Changes to a minibinder against Corynebacterium 5-formyltetrahydrofolate cyclo-ligase

The starting design was a 63-residue minibinder set against 5-formyltetrahydrofolate cyclo-ligase from Corynebacterium. All structures and outcomes here were computed with a structural model and, though plausible, remain unverified by measurement.

Target sequence: MSKLVCMETKTECRKRLFAQRKQRALSPTIDELDRRIAANVVQEITRVGSTRVSAYYPTSGEPGGRFLVPTLKQAGFTVFLPLSLDGGQLAWAEYIDDDHMAPGAYNIPEPTTDRVDQLTDAHIDFVIVPALGADRAGHRLGKGGGYYDRLLAANPSIPRAMVVYADEVLEHIPYEAHDTQCDVIITD

Starting design: MARPHVRIEIGSKGSRTVVVYRDRHGRELKRVEFGVPPEQLTPEQIAELDAAAAEARRRARAR

Co-folded model of the target and the binder:
């Protein structure tokens, strides 16, 4: 029964979850879900006592949507967003406001502020981890590039939480032994 | 150091805040619900979350 559904490959699972996100983005309730996610994220960072946060800049259908980054800023956090570098590497830059953003790699908005190569160089003390899906054992299905697995492994002491929609918490996520788990799951 | 084998799931149910603590296998150890959204949690309710986390860690070790 349910265990047989868990025989999906990572690629099959990503395709299904991404299609679900496209449908959810058309829902009249999407703003309510995204506001709830942003509020839950702020509360967890506040509870932990962090102030300098690595985030993502949500595109259509990503958890938190148009509310994630503005809600973090309104709460008083210093927010850093990823910069896509050649060779599949990430750097970071502080988000100030939308007037200090420009299209980056893959036409994804990136801050125009100074680049910082390492989380520790920016004194980032919380990482918001994007994911397409999660399970309750803490496994995370990312977009396939392994960037956050490497980032988290290199920075084991920095608090982190993964963010998905509530219906993206599955009974089982396909994972490999080297995949990094995440102990905190934030949903709507 | 090895992490405590307690995972935290933070979500909502309508306007309610729901926090579930699970072992490394996903089995529920503890659940706390509040009748308010997360931005309205009082210091007392935040302390309940800290106490729940401590209890969940005790239950995880006892297994």

The binder's first strand ran alongside a strand of the target, with I8, I10 and S12 making backbone hydrogen bonds to target D183, I185, T187 and D188. Binder R7 and E9 formed salt bridges with target D183 and R136, respectively. Binder loop residues P38 and L41 rested on a target helix around Q43, and D50, in the binder's helix, paired with target R47. Each candidate was built from and compared with the incumbent, the best design up to that point.

G26Q added a side chain at a binder loop glycine that grazed target R136 and A137. Predicted binding was reduced, and the starting design stayed. The candidate could not be placed reliably on the target, so contacts offered no explanation. The loop may have needed backbone angles that glycine adopts most easily.

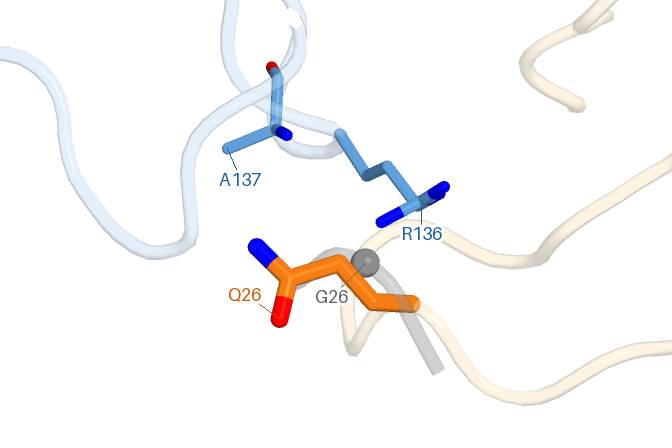
G26Q near target R136 and A137, with the old residue in gray, the new side chain in orange and target residues in blue. These views use one predicted model apiece and draw its polar contacts as dashes; the discussion ignores those that don't recur across predictions.

G11Q and I46D came together. G11, in the first strand, lightly touched target N40, T187 and D188, while the helix residue I46 brushed target Q43 and R47. The pair was predicted to bind far worse and was dropped. No dependable pose emerged. Crowding beside the paired strands or a new charge on the helix could have been responsible.

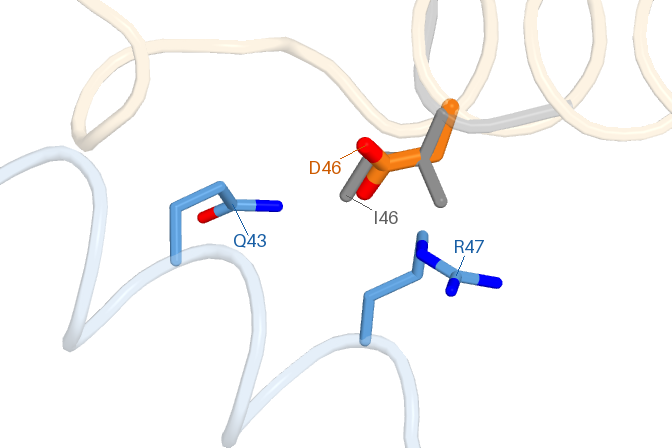
I46D laid onto the earlier design's pose, beside target Q43 and R47.

I8P altered a first-strand residue that hydrogen-bonded to the backbone of target D183 and I185 and lay against target V184. Predicted binding improved, and this candidate became the incumbent. Proline kept the V184 contact and the I185 bond but, having no amide hydrogen, lost the bond to D183. Binder R7 and E9 gave up their salt bridges and settled against target I185, while binder I10 reached target V184. This packing, or a stiffer backbone, may have outweighed the lost polar contacts.

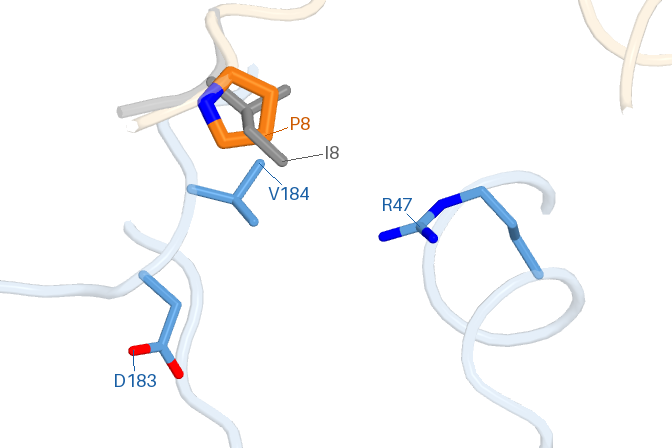
I8P with target R47, D183 and V184.

G11K and G26V replaced the strand glycine near target N40, T187 and D188 and the loop glycine near target R136 and A137. The candidate was far inferior by the score, leaving the I8P design in place. Its position on the target was uncertain. Both sites had figured in earlier losses, consistent with a poor tolerance for side chains at either.

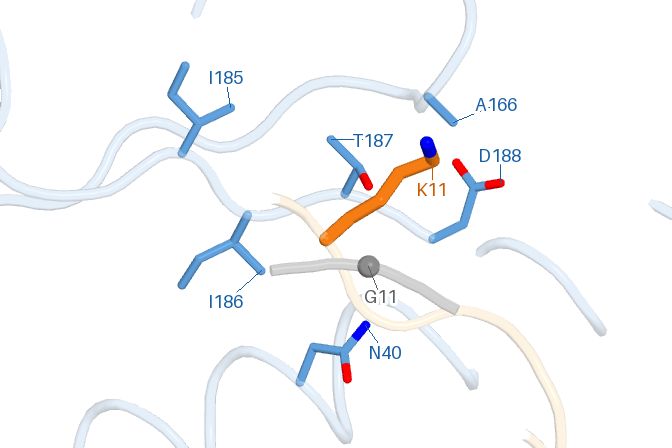
G11K overlaid on the earlier pose, among target N40, A166, I185, I186, T187 and D188.

G11L, R22Y and I46R were combined. G11 skimmed target N40, T187 and D188, I46 skimmed target Q43 and R47, and R22, in the second strand, lay against the like-charged target R136. The set was predicted to destabilize the complex greatly and was discarded. It gave no trustworthy arrangement. Any relief of repulsion at position 22 may have been overwhelmed by bulk at 11 or by a new positive charge near target R47.

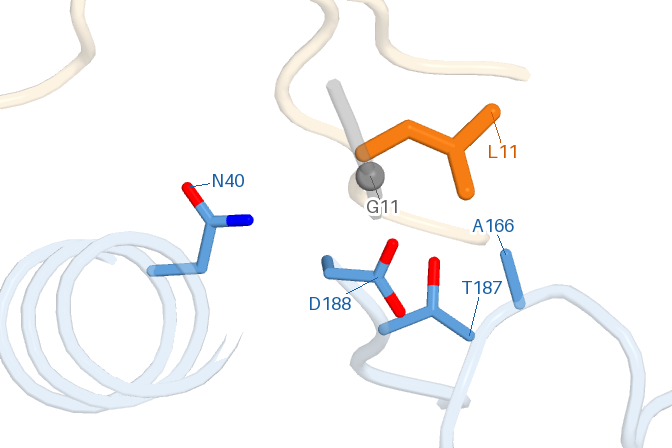
G11L with target N40, A166, T187 and D188.

I10Y was paired with R22T. The I10 side chain sat against target N40, E44 and V184, and R22 against target R136. Predicted binding was reduced, so neither change was kept. Y10 preserved the strand pairing, reached target I186 and hydrogen-bonded to target E44 and R47. T22 largely withdrew from R136, which regained its salt bridge with binder E9. These richer contacts did not explain the decline.

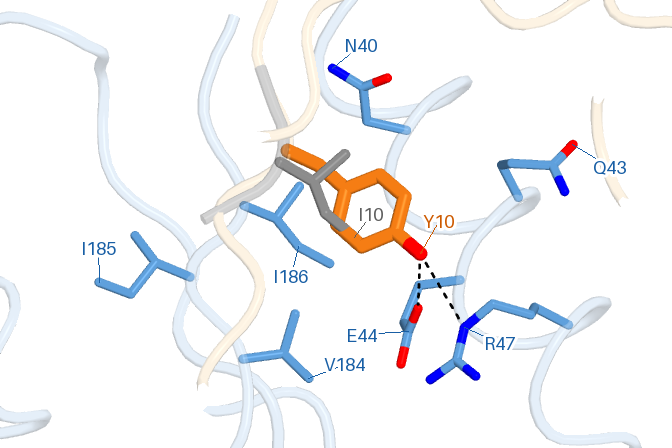
I10Y among target N40, Q43, E44, R47, V184, I185 and I186.

R7W, I10Q and S12T all fell in the first strand. R7 hydrogen-bonded to target Q181 and the backbone of A137 and C182, I10 lay on target N40, E44 and V184, and S12 bonded to target N40 and D188. The changes were predicted to diminish binding sharply, and the incumbent stood. With no reliable complex to inspect, the cause was unclear, although glutamine would have removed nonpolar packing from the middle of the strand.

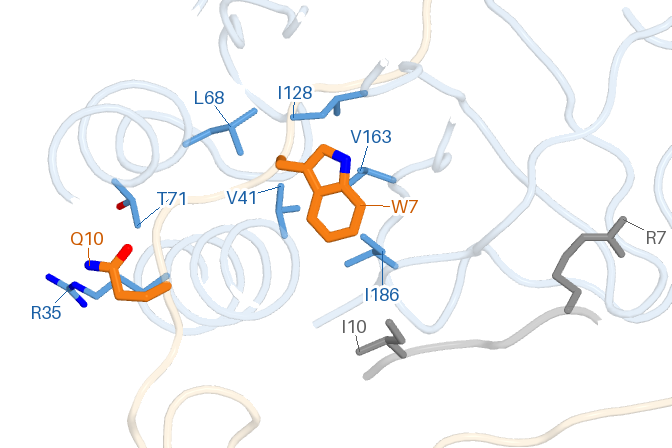
R7W and I10Q laid onto the earlier pose, with target R35, V41, L68, T71, I128, V163 and I186.

R24L and E39Q changed binder loop residues in only glancing contact with target A137 and A39, respectively. The candidate was predicted to bind much worse and was set aside. No clear binding mode was found, and such faint original contacts did not account for so large a loss.

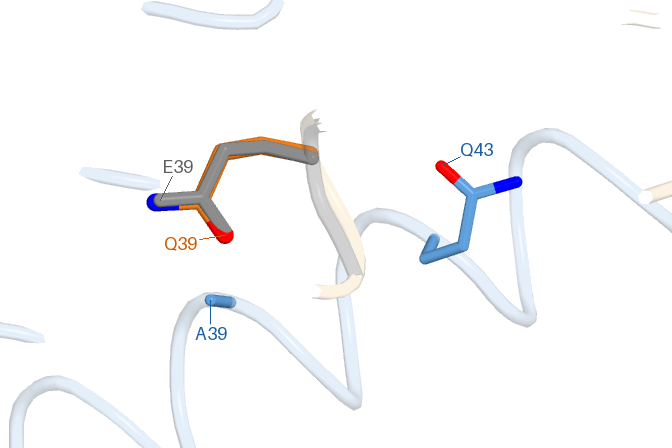
E39Q beside target A39 and Q43.

R7Y was tried alone. Besides its hydrogen bonds to target A137, Q181 and C182, the arginine leaned on target G138, D183 and I185. Predicted binding was greatly reduced, and R7 stayed. The model could not settle on a placement. In this background, with proline next door and a backbone bond missing, the arginine may have been needed to secure that end of the strand.

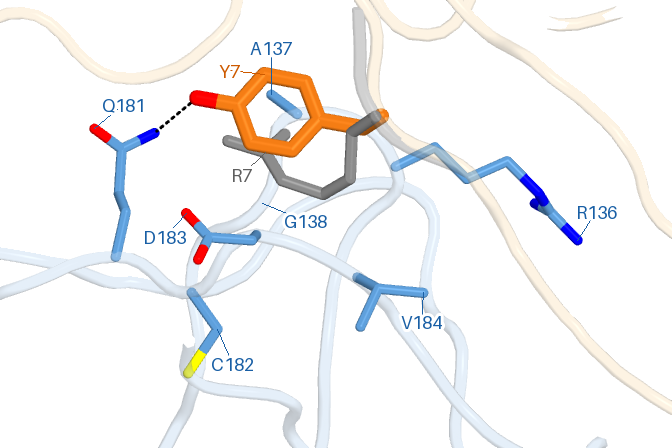
R7Y with target R136, A137, G138, Q181, C182, D183 and V184.

E39N shortened and neutralized a binder loop residue that just reached target A39. It was inferior by the score and was not retained. N39 sat more closely on A39, but binder P38 lost its contact with target Q43. A shift of the loop, or the missing negative charge, may have cost more than the closer contact gained.

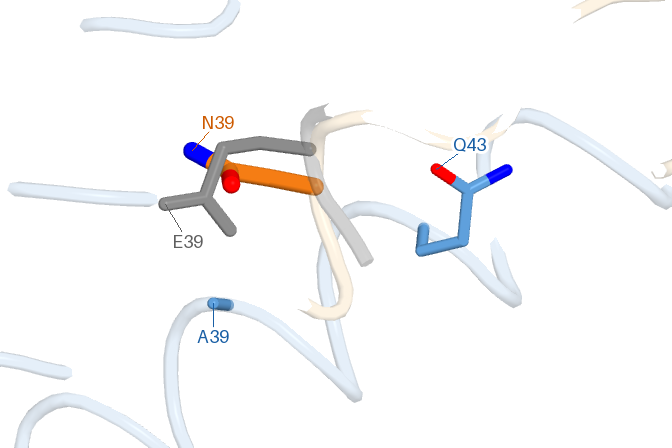
E39N beside target A39 and Q43.

D50K reversed the charge of a binder helix residue that, in this incumbent, only grazed target R47. It was predicted to destabilize the complex severely, so the aspartate remained. No credible pose was obtained. Repulsion between the lysine and R47 was a reasonable inference, since charges act even without close contact.

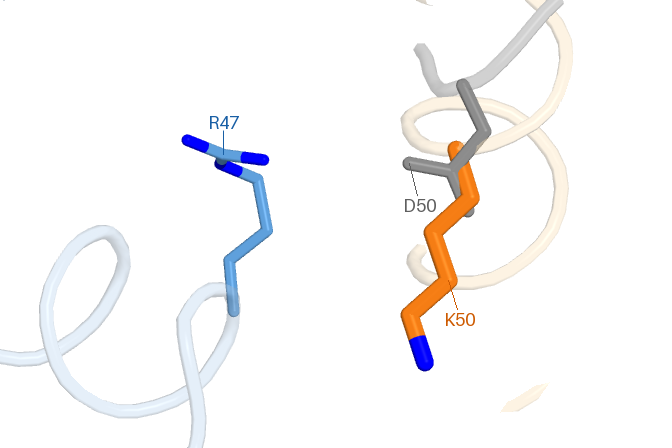
D50K and target R47.

I10W, G11Q and R22D formed the next candidate. I10 contacted target N40, E44 and V184, G11 lay near target N40, T187 and D188, and R22 met target R136. By the score the result was far inferior, and the incumbent was unchanged. The binder had no well-defined placement. Two larger neighboring side chains may have obstructed strand pairing, whatever an acid near R136 might have offered.

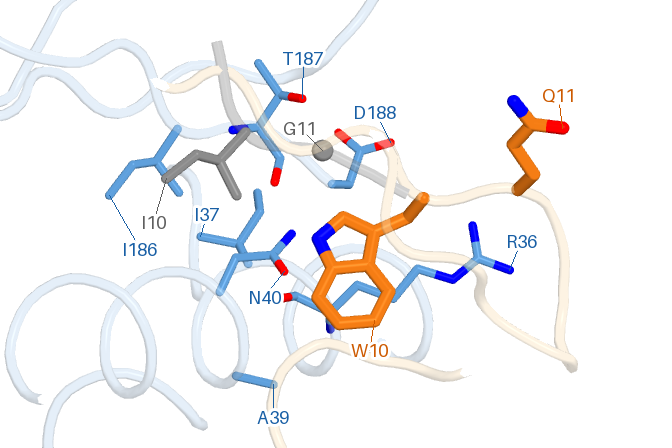
I10W and G11Q overlaid on the earlier pose, with target R36, I37, A39, N40, I186, T187 and D188.

R7E and R22E turned two arginines into acids, the first lying against target D183 and its neighbors, the second against target R136. Predicted binding was steeply reduced, and both were dropped. The complex was too uncertain to read. Glutamate at position 7 could not donate arginine's hydrogen bonds and might have repelled D183, though its effect was not isolated.

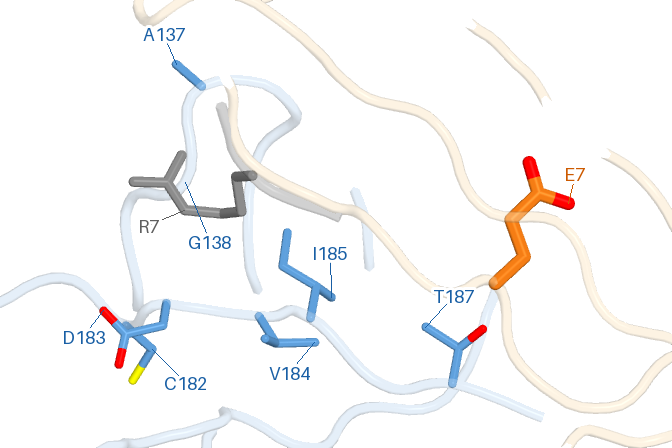
R7E laid onto the earlier pose, with target A137, G138, C182, D183, V184, I185 and T187.

H25N and P38Y altered two binder loops, where H25 brushed target A137 and P38 rested on target A39, N40 and Q43. The pair was predicted to bind worse and was not carried forward. N25 remained peripheral, while Y38 hydrogen-bonded to target E44 and R47. Binder R7, I10 and L41 lost their packing against target D183, N40 and Q43, respectively, suggesting that the large ring had displaced existing contacts.

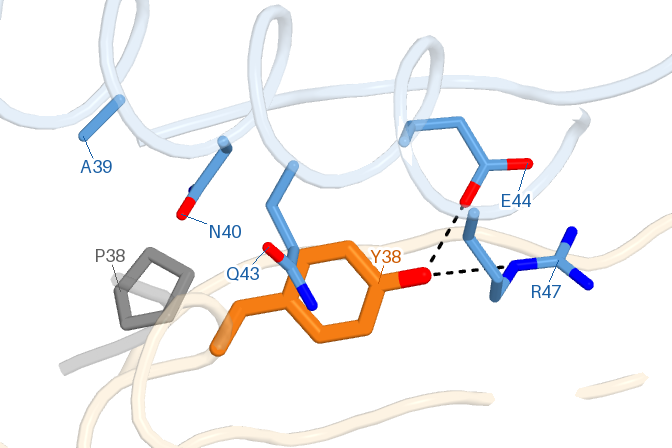
P38Y with target A39, N40, Q43, E44 and R47.

P8I, V19Y and G35E were made together. P8 touched target V184 and bonded to the backbone of target I185, whereas V19 in the second strand and G35 in a loop had no lasting target contact. The set was predicted to boost binding and became the incumbent. I8 restored the backbone bond to target D183, and the salt bridges of binder R7 and E9 returned. Y19 grazed target Q43, and E35 made no steady contact. Since isoleucine had earlier ranked below proline, the gain probably involved Y19, E35 or both, in a way their contacts did not reveal.

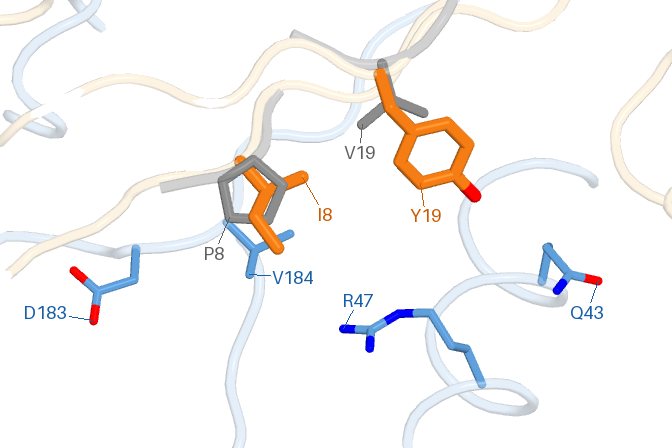
P8I and V19Y with target Q43, R47, D183 and V184.

R7Y and I8V followed. R7 had a salt bridge to target D183 and a hydrogen bond to the backbone of target A137, and I8 paired with target D183 and I185. The changes were predicted to stabilize the complex, and both were adopted. Y7 lay across target A137, G138, C182 and D183 and hydrogen-bonded to target Q181. V8 kept the backbone bonds and nestled against target V184. Binder E9 traded its salt bridge for contact with target V169, and binder I46 closed on target R47. Tyrosine had fared badly beside P8, so its ring may have required a fully paired strand, although the backgrounds also differed at positions 19 and 35.

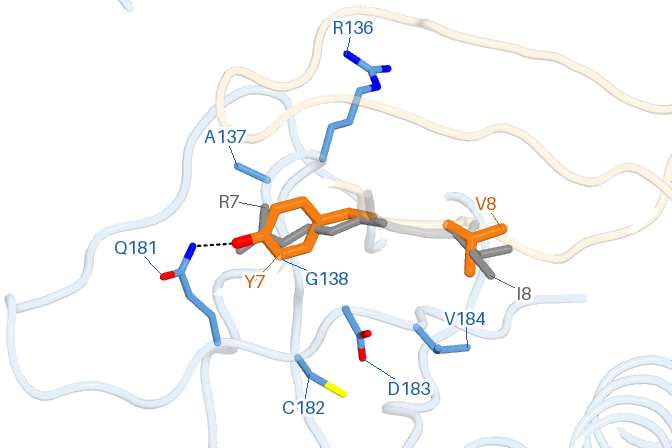
R7Y and I8V with target R136, A137, G138, Q181, C182, D183 and V184.

V8N and I46Y replaced the strand valine lying on target V184 and the helix isoleucine lying on target R47. They were predicted to diminish binding greatly, and the incumbent held. No reliable pose remained. Asparagine, being polar and less suited to strands, may have weakened the pairing, but the bulkier tyrosine could also have contributed.

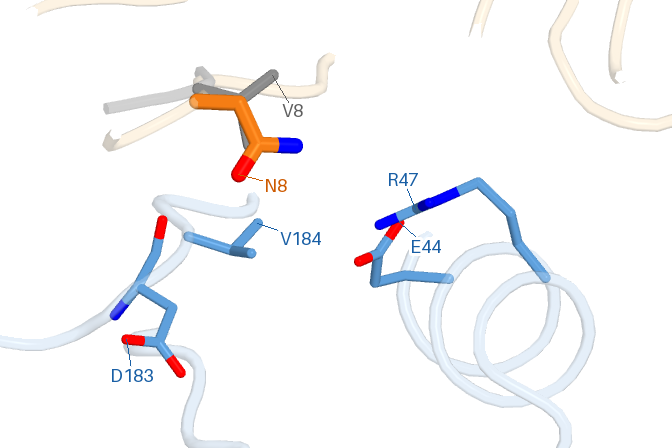
V8N with target E44, R47, D183 and V184.

Y7L and S12W changed opposite ends of the paired stretch. Y7 covered the target loops around A137 and C182, and S12 hydrogen-bonded to target R36, N40 and D188. Predicted binding was essentially unchanged, and the incumbent was kept. L7 touched target D183 and I185, and binder E9 regained its salt bridge with target R136. W12 lost the bonds to D188 and N40 but spread over those residues and R36, bonding to the R36 backbone. Gains and losses may have cancelled.

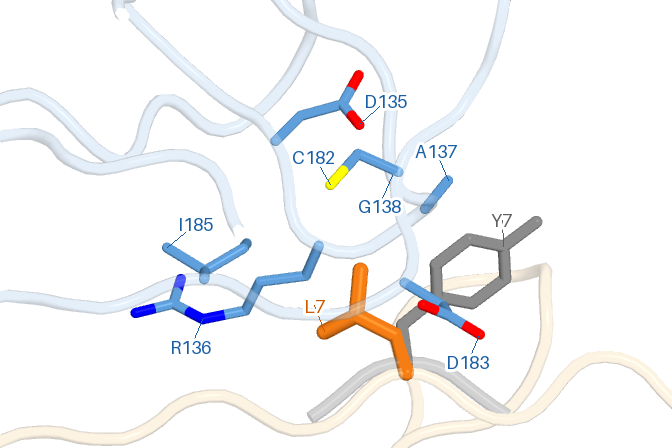
Y7L with target D135, R136, A137, G138, C182, D183 and I185.

The best design overall carried R7Y, I8V, V19Y and G35E. It was predicted to bind far better than the start, with a confidently modelled interface.

Final design: MARPHVYVEIGSKGSRTVYVYRDRHGRELKRVEFEVPPEQLTPEQIAELDAAAAEARRRARAR

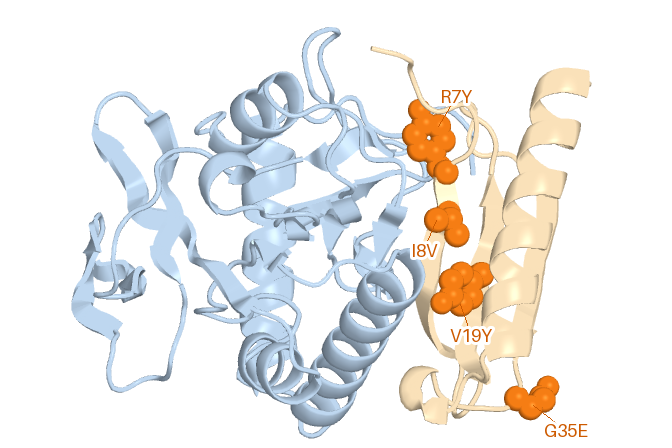
The whole final complex, with the target in pale blue, the binder in pale orange and side chains that differ from the start as orange spheres.

The predictions favored a binder that paired a strand with target residues D183 to D188 through binder positions 8, 10 and 12. They favored a compact nonpolar residue at 8 against target V184, isoleucine at 10, and glycine at 11, although 10 and 11 were only ever changed alongside other positions. Serine at 12 supplied hydrogen bonds, and tryptophan was tolerated there together with leucine at 7. Position 7 otherwise suited arginine or, in the background with V8, Y19 and E35, tyrosine.

Against the target helix, the predictions favored keeping binder P38 and L41 near target Q43, glutamate at binder position 39, and nonpolar I46 and acidic D50 near target R47. They argued against a positive charge facing R47, against replacing binder glycines 11 and 26, and against combinations that put polar residues at 8 or 10. Extra hydrogen bonds were no guarantee of improvement, since both candidates that reached target E44 and R47 with a tyrosine were predicted to bind worse.